The target is a NIPSNAP family protein from Chloroflexota.

Target sequence: MVIYNMRIYDLKPGKLEEYMSAMREVAVPLRREYGVPLAGWFYTEIGSINRIYHIWAYKDLEHYEQKKEEVYTDPRWVNEYIPRVLPLIESQYDQMVKSADFWNGFSEDTAFESD

Starting nanobody, numbered sequentially along the chain: QWQLVESGGGLVQAGGSLRLSCTASGFSKGIYMTGWYRQTAGNEREWVAFIIYTGATGYADSVKGRFTISRDNAKNTVYLQMNSLKPEDTAVYYCATSNMDNPFSLSWGQGTPVTVSS

All structures and binding changes here are computed predictions, not measurements.

The first step is F50E, in the binder's CDR2, where the phenylalanine rests on I82 and P83 of a target helix. The mutant is expected to bind less avidly than the starting design, which remains the incumbent, the best design so far. No reliable pose emerges, but a charged carboxylate probably makes a poor partner for those nonpolar residues.

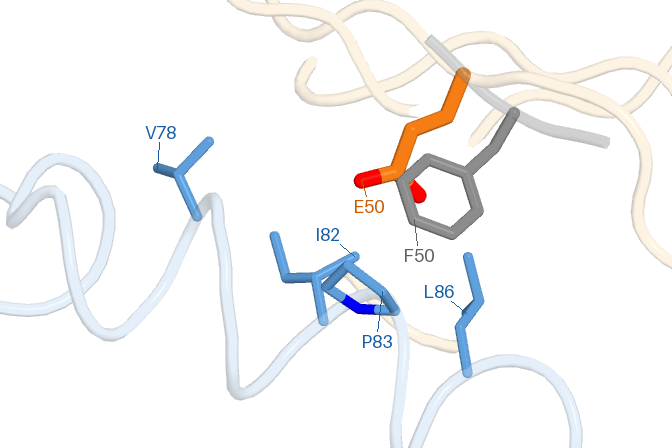
F50E beside target V78, I82, P83 and L86, with the old side chain gray, the new one orange and the target's residues blue. In every panel, a dashed line is a polar contact in that particular model; the discussion ignores those that don't recur across predictions.

Next comes F104H, in CDR3. The phenylalanine sits in a pocket formed by target W77, Y81, I82, V85, L86, I89 and Q92. The edit is predicted to make the binder less potent than the incumbent. Its placement is uncertain, though histidine may be too polar for this largely hydrophobic lining.

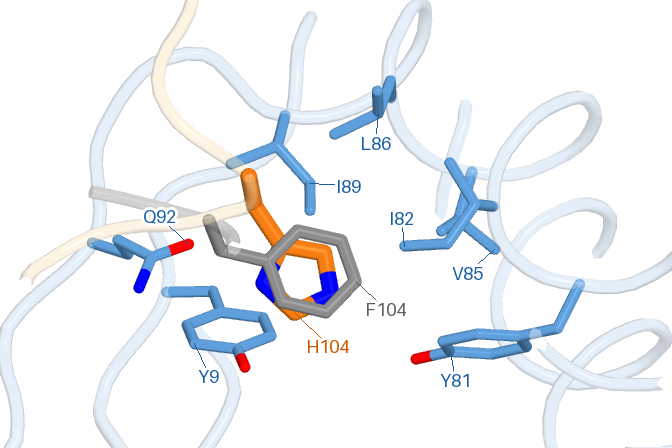
F104H among target Y81, I82, V85, L86 and I89.

Y32N changes a CDR1 tyrosine that lies against target Y72 and I82 and hydrogen-bonds to the backbone of Y72. In predicted binding, the advantage goes to the incumbent. The variant has no dependable pose; asparagine is plausibly too short to reach the same partners.

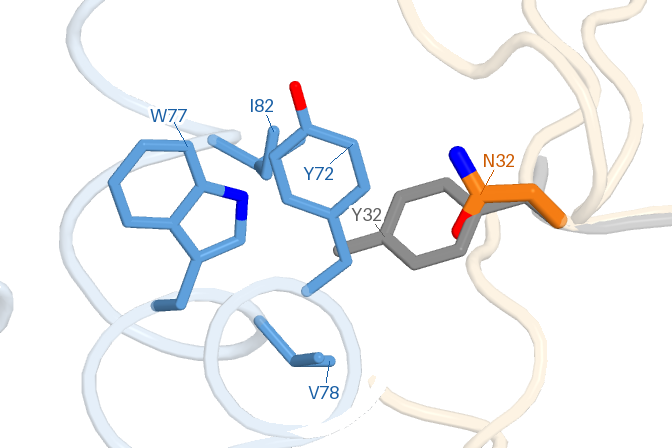
Y32N laid onto the earlier design's pose, near target Y72 and I82.

F104Q returns to the binder's ring in the pocket around target Y81 and L86. This mutant is expected to bind less avidly than the incumbent. Its contacts cannot be read with confidence, but a flexible, polar amide seems a poor substitute for a flat hydrophobic face.

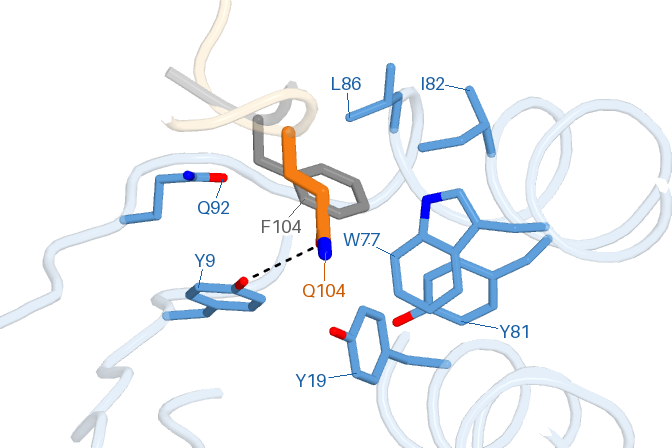
F104Q with target W77, Y81, I82, L86 and Q92.

F104N puts asparagine in place of the same pocket-bound phenylalanine. The prediction is a less potent binder than the incumbent. Again the pose is unresolved, and the shorter amide would likely leave empty space while being costly to strip of water.

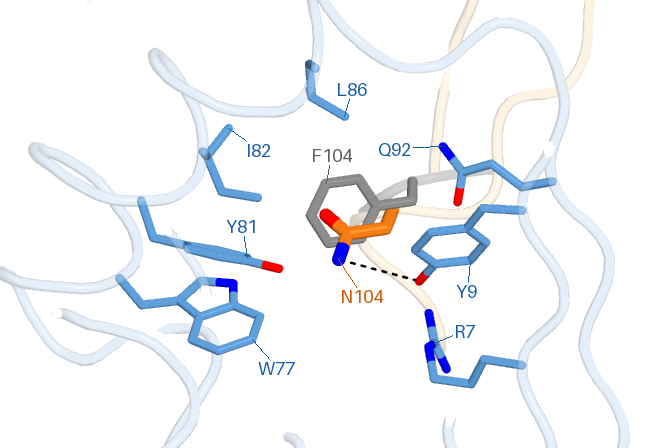
F104N with target W77, Y81, I82 and L86.

Y32R swaps the tyrosine on target Y72 and I82 for arginine. The computed comparison favors the incumbent. No convincing complex forms, perhaps because arginine, although long enough, brings a charge to an aromatic and aliphatic patch.

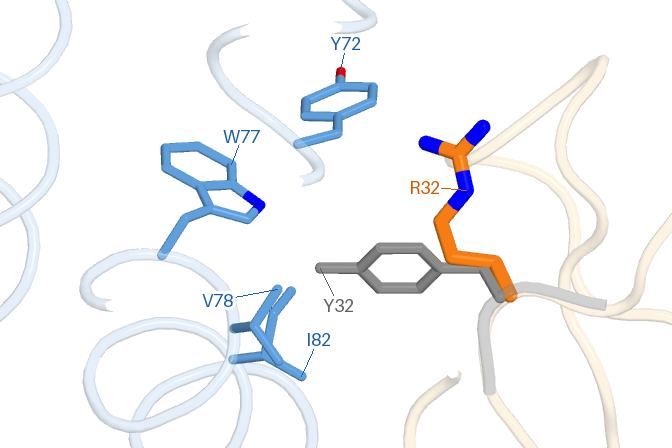
Y32R overlaid on the earlier design's pose, with target Y72, W77 and I82.

Y32K tries lysine in place of that ring and its hydrogen bond to the target backbone. The mutant is predicted to bind less avidly than the incumbent. It too cannot be placed reliably, and a slender, charged chain presumably cannot reproduce the ring's packing.

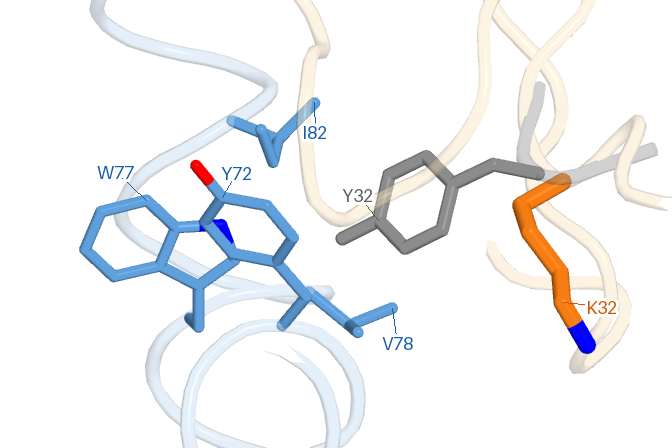
Y32K overlaid on the earlier design's pose, with target Y72, V78 and I82.

N102T edits a CDR3 asparagine that hydrogen-bonds to D94 on a target strand. It is predicted to render the binder far more potent, and the variant becomes the incumbent. The threonine packs against target Q92 and D94. Elsewhere, binder W47 gains contact with target L86, binder F50 with target V78, and binder M100 with target K68. Threonine's branched side chain restricts the backbone and offers a methyl group for packing, which may settle the loop and help seat the whole nanobody.

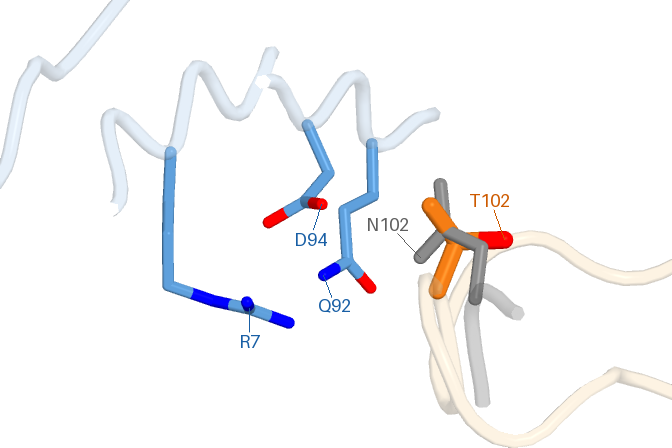
N102T near target R7, Q92 and D94, with the old binder laid onto the new pose.

F50L replaces the ring that now covers target V78, I82 and P83. In modelled binding, the incumbent wins by a wide margin. Leucine keeps I82 and P83 but misses V78, and although some contacts appear elsewhere, binder W47 and M100 lose their recent gains. Hydrophobicity alone seems insufficient here; the breadth of the ring probably matters.

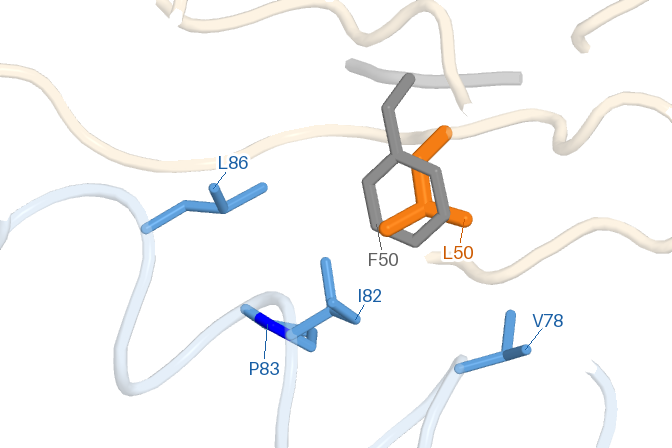
F50L against target V78, I82, P83 and L86.

S105Q lengthens a CDR3 serine that only grazes target Q92. The mutant is expected to bind more avidly, and it takes over as the incumbent. Glutamine lies along target S91 and Q92 and hydrogen-bonds to the backbone of Q92. Its extra reach likely lets the amide find a polar partner on the strand that serine cannot use.

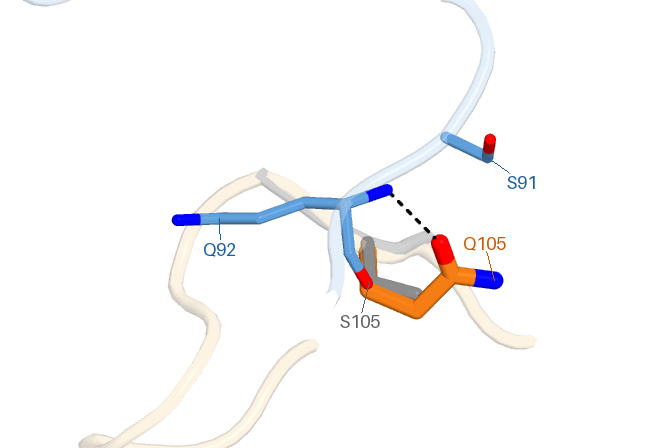
S105Q alongside target S91 and Q92.

The next step combines F50R, D101L and T102I. Binder F50 covers target V78, I82 and P83, while binder T102 touches target Q92, Y93 and D94. Binder D101 hydrogen-bonds to target Y64 and, through its backbone, R7; it also forms a salt bridge with target K68, close to the like charges of E65 and D94. Together the edits are predicted to leave the binder far less potent than the incumbent. Arginine trades the ring's packing for a hydrogen bond to the backbone of target V78, leucine makes only glancing contacts, and isoleucine retains just target Q92. Any of these losses could contribute.

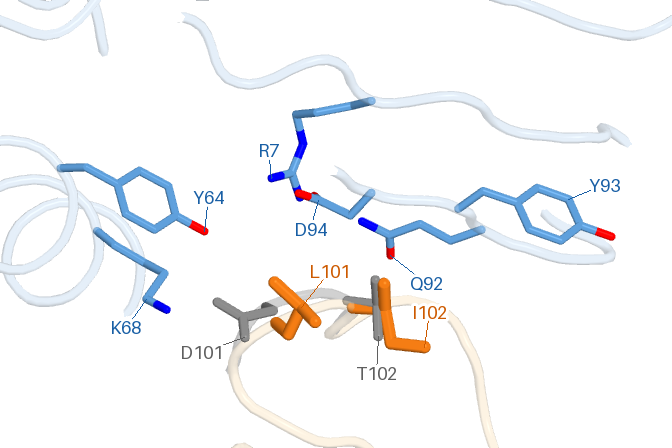
D101L and T102I near target R7, Y64, K68, Q92 and D94.

Y32L puts an aliphatic side chain where tyrosine meets target Y72 and I82. The predicted advantage lies heavily with the incumbent. Leucine touches target Y72 and W77, but the I82 contact and the backbone hydrogen bond are gone. With the earlier edits here, this suggests that the site wants tyrosine's combination of ring and hydroxyl.

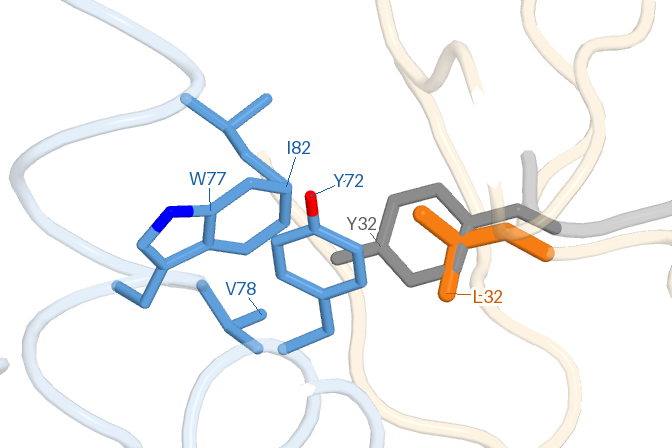
Y32L with target Y72, W77, V78 and I82.

I52V, T54I and A56I arrive together in CDR2. Binder I52 brushes target Y72, V78 and I82, binder T54 rests on target T73, and binder A56 skims target V78. The triple mutant is expected to bind far less avidly than the incumbent. The new V52 and I56 both pack against target V78, and I54 keeps target T73, while binder Q105 loses its packing on target Q92. These contacts do not readily explain so large a drop.

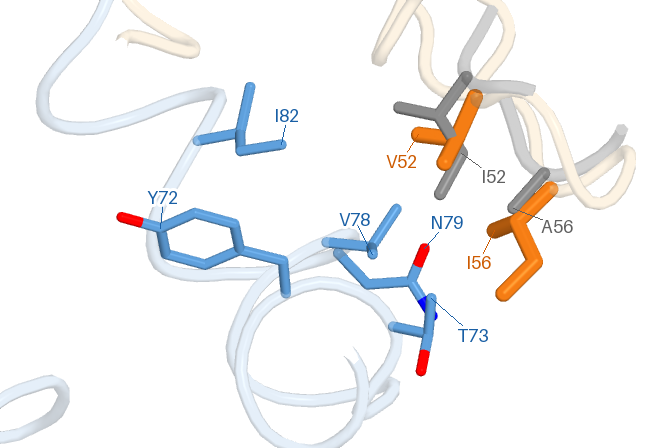
I52V and A56I near target Y72, T73, V78 and I82.

P103Y replaces a CDR3 proline that leans on target Y72. The computed result is a much less potent binder than the incumbent. Tyrosine still touches Y72, but binder M33 and W47 lose contacts with target I82 and L86, respectively, and binder E44 loses a salt bridge to target K12. Proline's rigidity may hold the loop in a shape that the wider interface depends on.

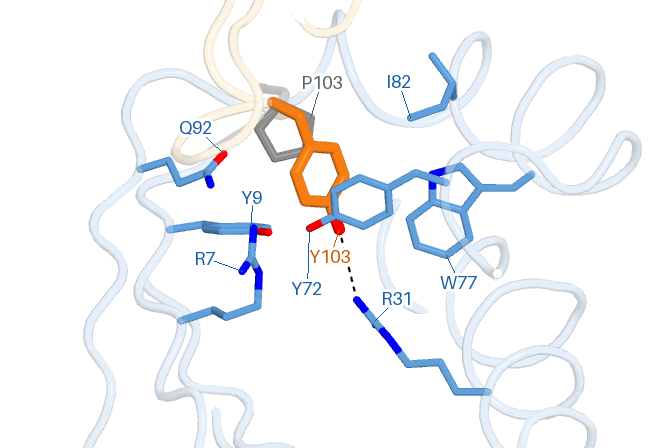
P103Y among target R7, Y9, Y72 and W77.

Y53H, T54L and M100V make up the next step. Binder Y53 hydrogen-bonds to target E69 and, like binder T54, touches target T73; binder M100 lies on target K68. Predicted binding favors the incumbent. Histidine keeps the hydrogen bond but not the T73 contact, while leucine and valine keep their predecessors' partners. A subtler mismatch in shape is possible, but no single edit can be blamed.

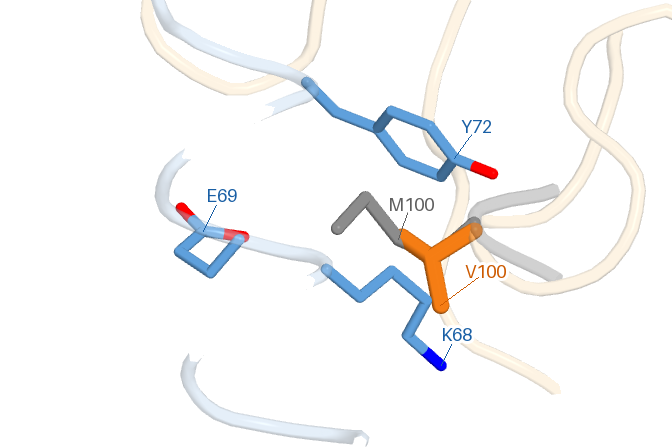
M100V beside target K68, E69 and Y72.

Y53H then appears with S28I and L106F. The tyrosine engages target E69 and T73, whereas binder S28 and L106 have no consistent target contact. This mutant is predicted to bind more avidly, and all three edits pass into the incumbent. Binder H53 bonds to target E69, I28 still has no steady partner, and F106 reaches target L86. Binder F50 also gains L86, and binder Y32 adds a hydrogen bond to target W77. Fuller coverage of the hydrophobic helix is a plausible explanation, though none of the edits is tested alone.

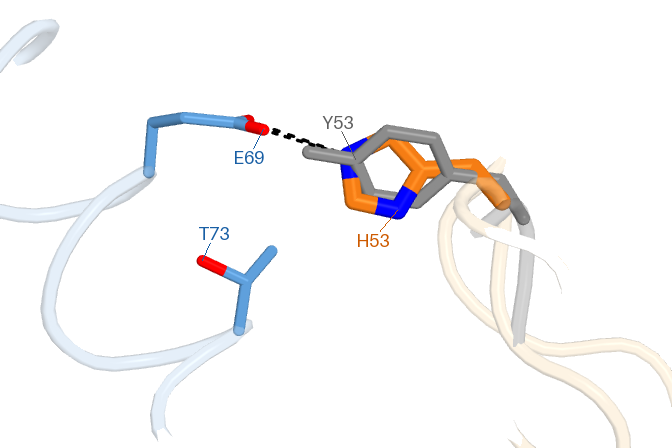
Y53H with target E69 and T73.

D101T neutralizes the aspartate that bonds to target R7, Y64 and K68 while sitting near the acidic E65 and D94. The edit is predicted to leave the binder about equally potent, so the incumbent stays. Threonine preserves the backbone hydrogen bond to target R7 and packs against D94. Losing the salt bridge and the Y64 bond may be roughly offset by relief from charge repulsion.

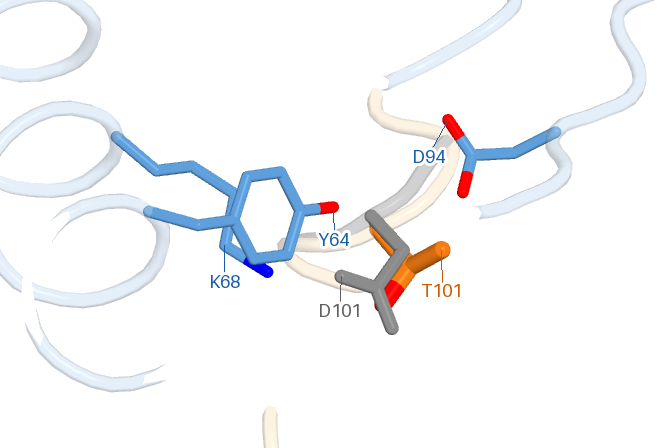
D101T near target Y64, K68 and D94.

F104E changes the phenylalanine that fills the target pocket and whose backbone now hydrogen-bonds to target Q92. The modelled advantage goes to the incumbent, and it is large. Glutamate hydrogen-bonds to target Y9, Y81 and Q92 and packs against Y9, Y81 and I89, but gives up W77, I82, V85 and L86. The new bonds probably cannot repay the lost packing and the cost of burying a charge.

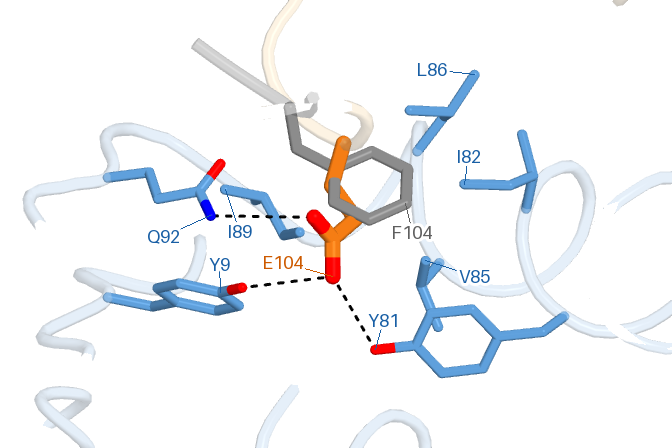
F104E among target Y9, Y81, L86, I89 and Q92.

The best design overall carries S28I, Y53H, N102T, S105Q and L106F. It is predicted to bind far better than the start, with a confidently modelled interface.

Final sequence: QWQLVESGGGLVQAGGSLRLSCTASGFIKGIYMTGWYRQTAGNEREWVAFIIHTGATGYADSVKGRFTISRDNAKNTVYLQMNSLKPEDTAVYYCATSNMDTPFQFSWGQGTPVTVSS

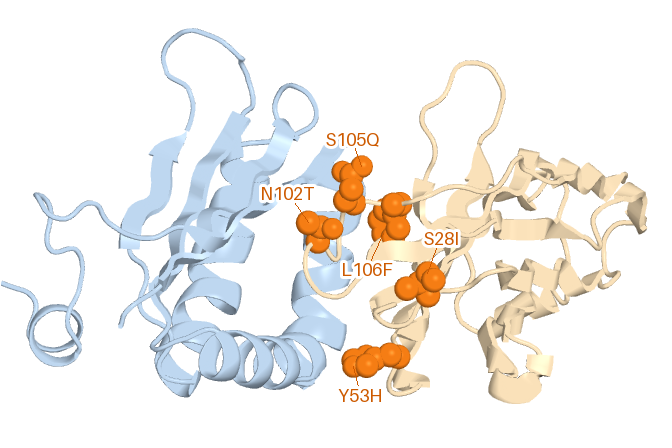
The whole final complex, with the target pale blue, the binder pale orange and side chains that differ from the start as orange spheres.

The predictions favor a binder that covers the target's helical surface, from Y72 to L86, with aromatic side chains. Binder F104 fills the pocket, F50 spans the neighboring hydrophobic patch, and Y32 combines packing with hydrogen bonds, supported by W47 and F106. Along the target strand from S91 to D94, they favor a compact threonine at binder position 102 and a glutamine at 105 that can reach the backbone, with proline kept at 103. Binder position 101 accepts either aspartate or threonine, and either tyrosine or histidine at 53 can bond to target E69.

The edits to avoid, on these predictions, are polar or charged replacements at binder positions 32, 50 and 104, and even leucine at 32 or 50. Extra hydrophobicity is no general remedy either: both combinations that put a larger aliphatic residue at binder position 54 fare worse, although that position's own share is unknown.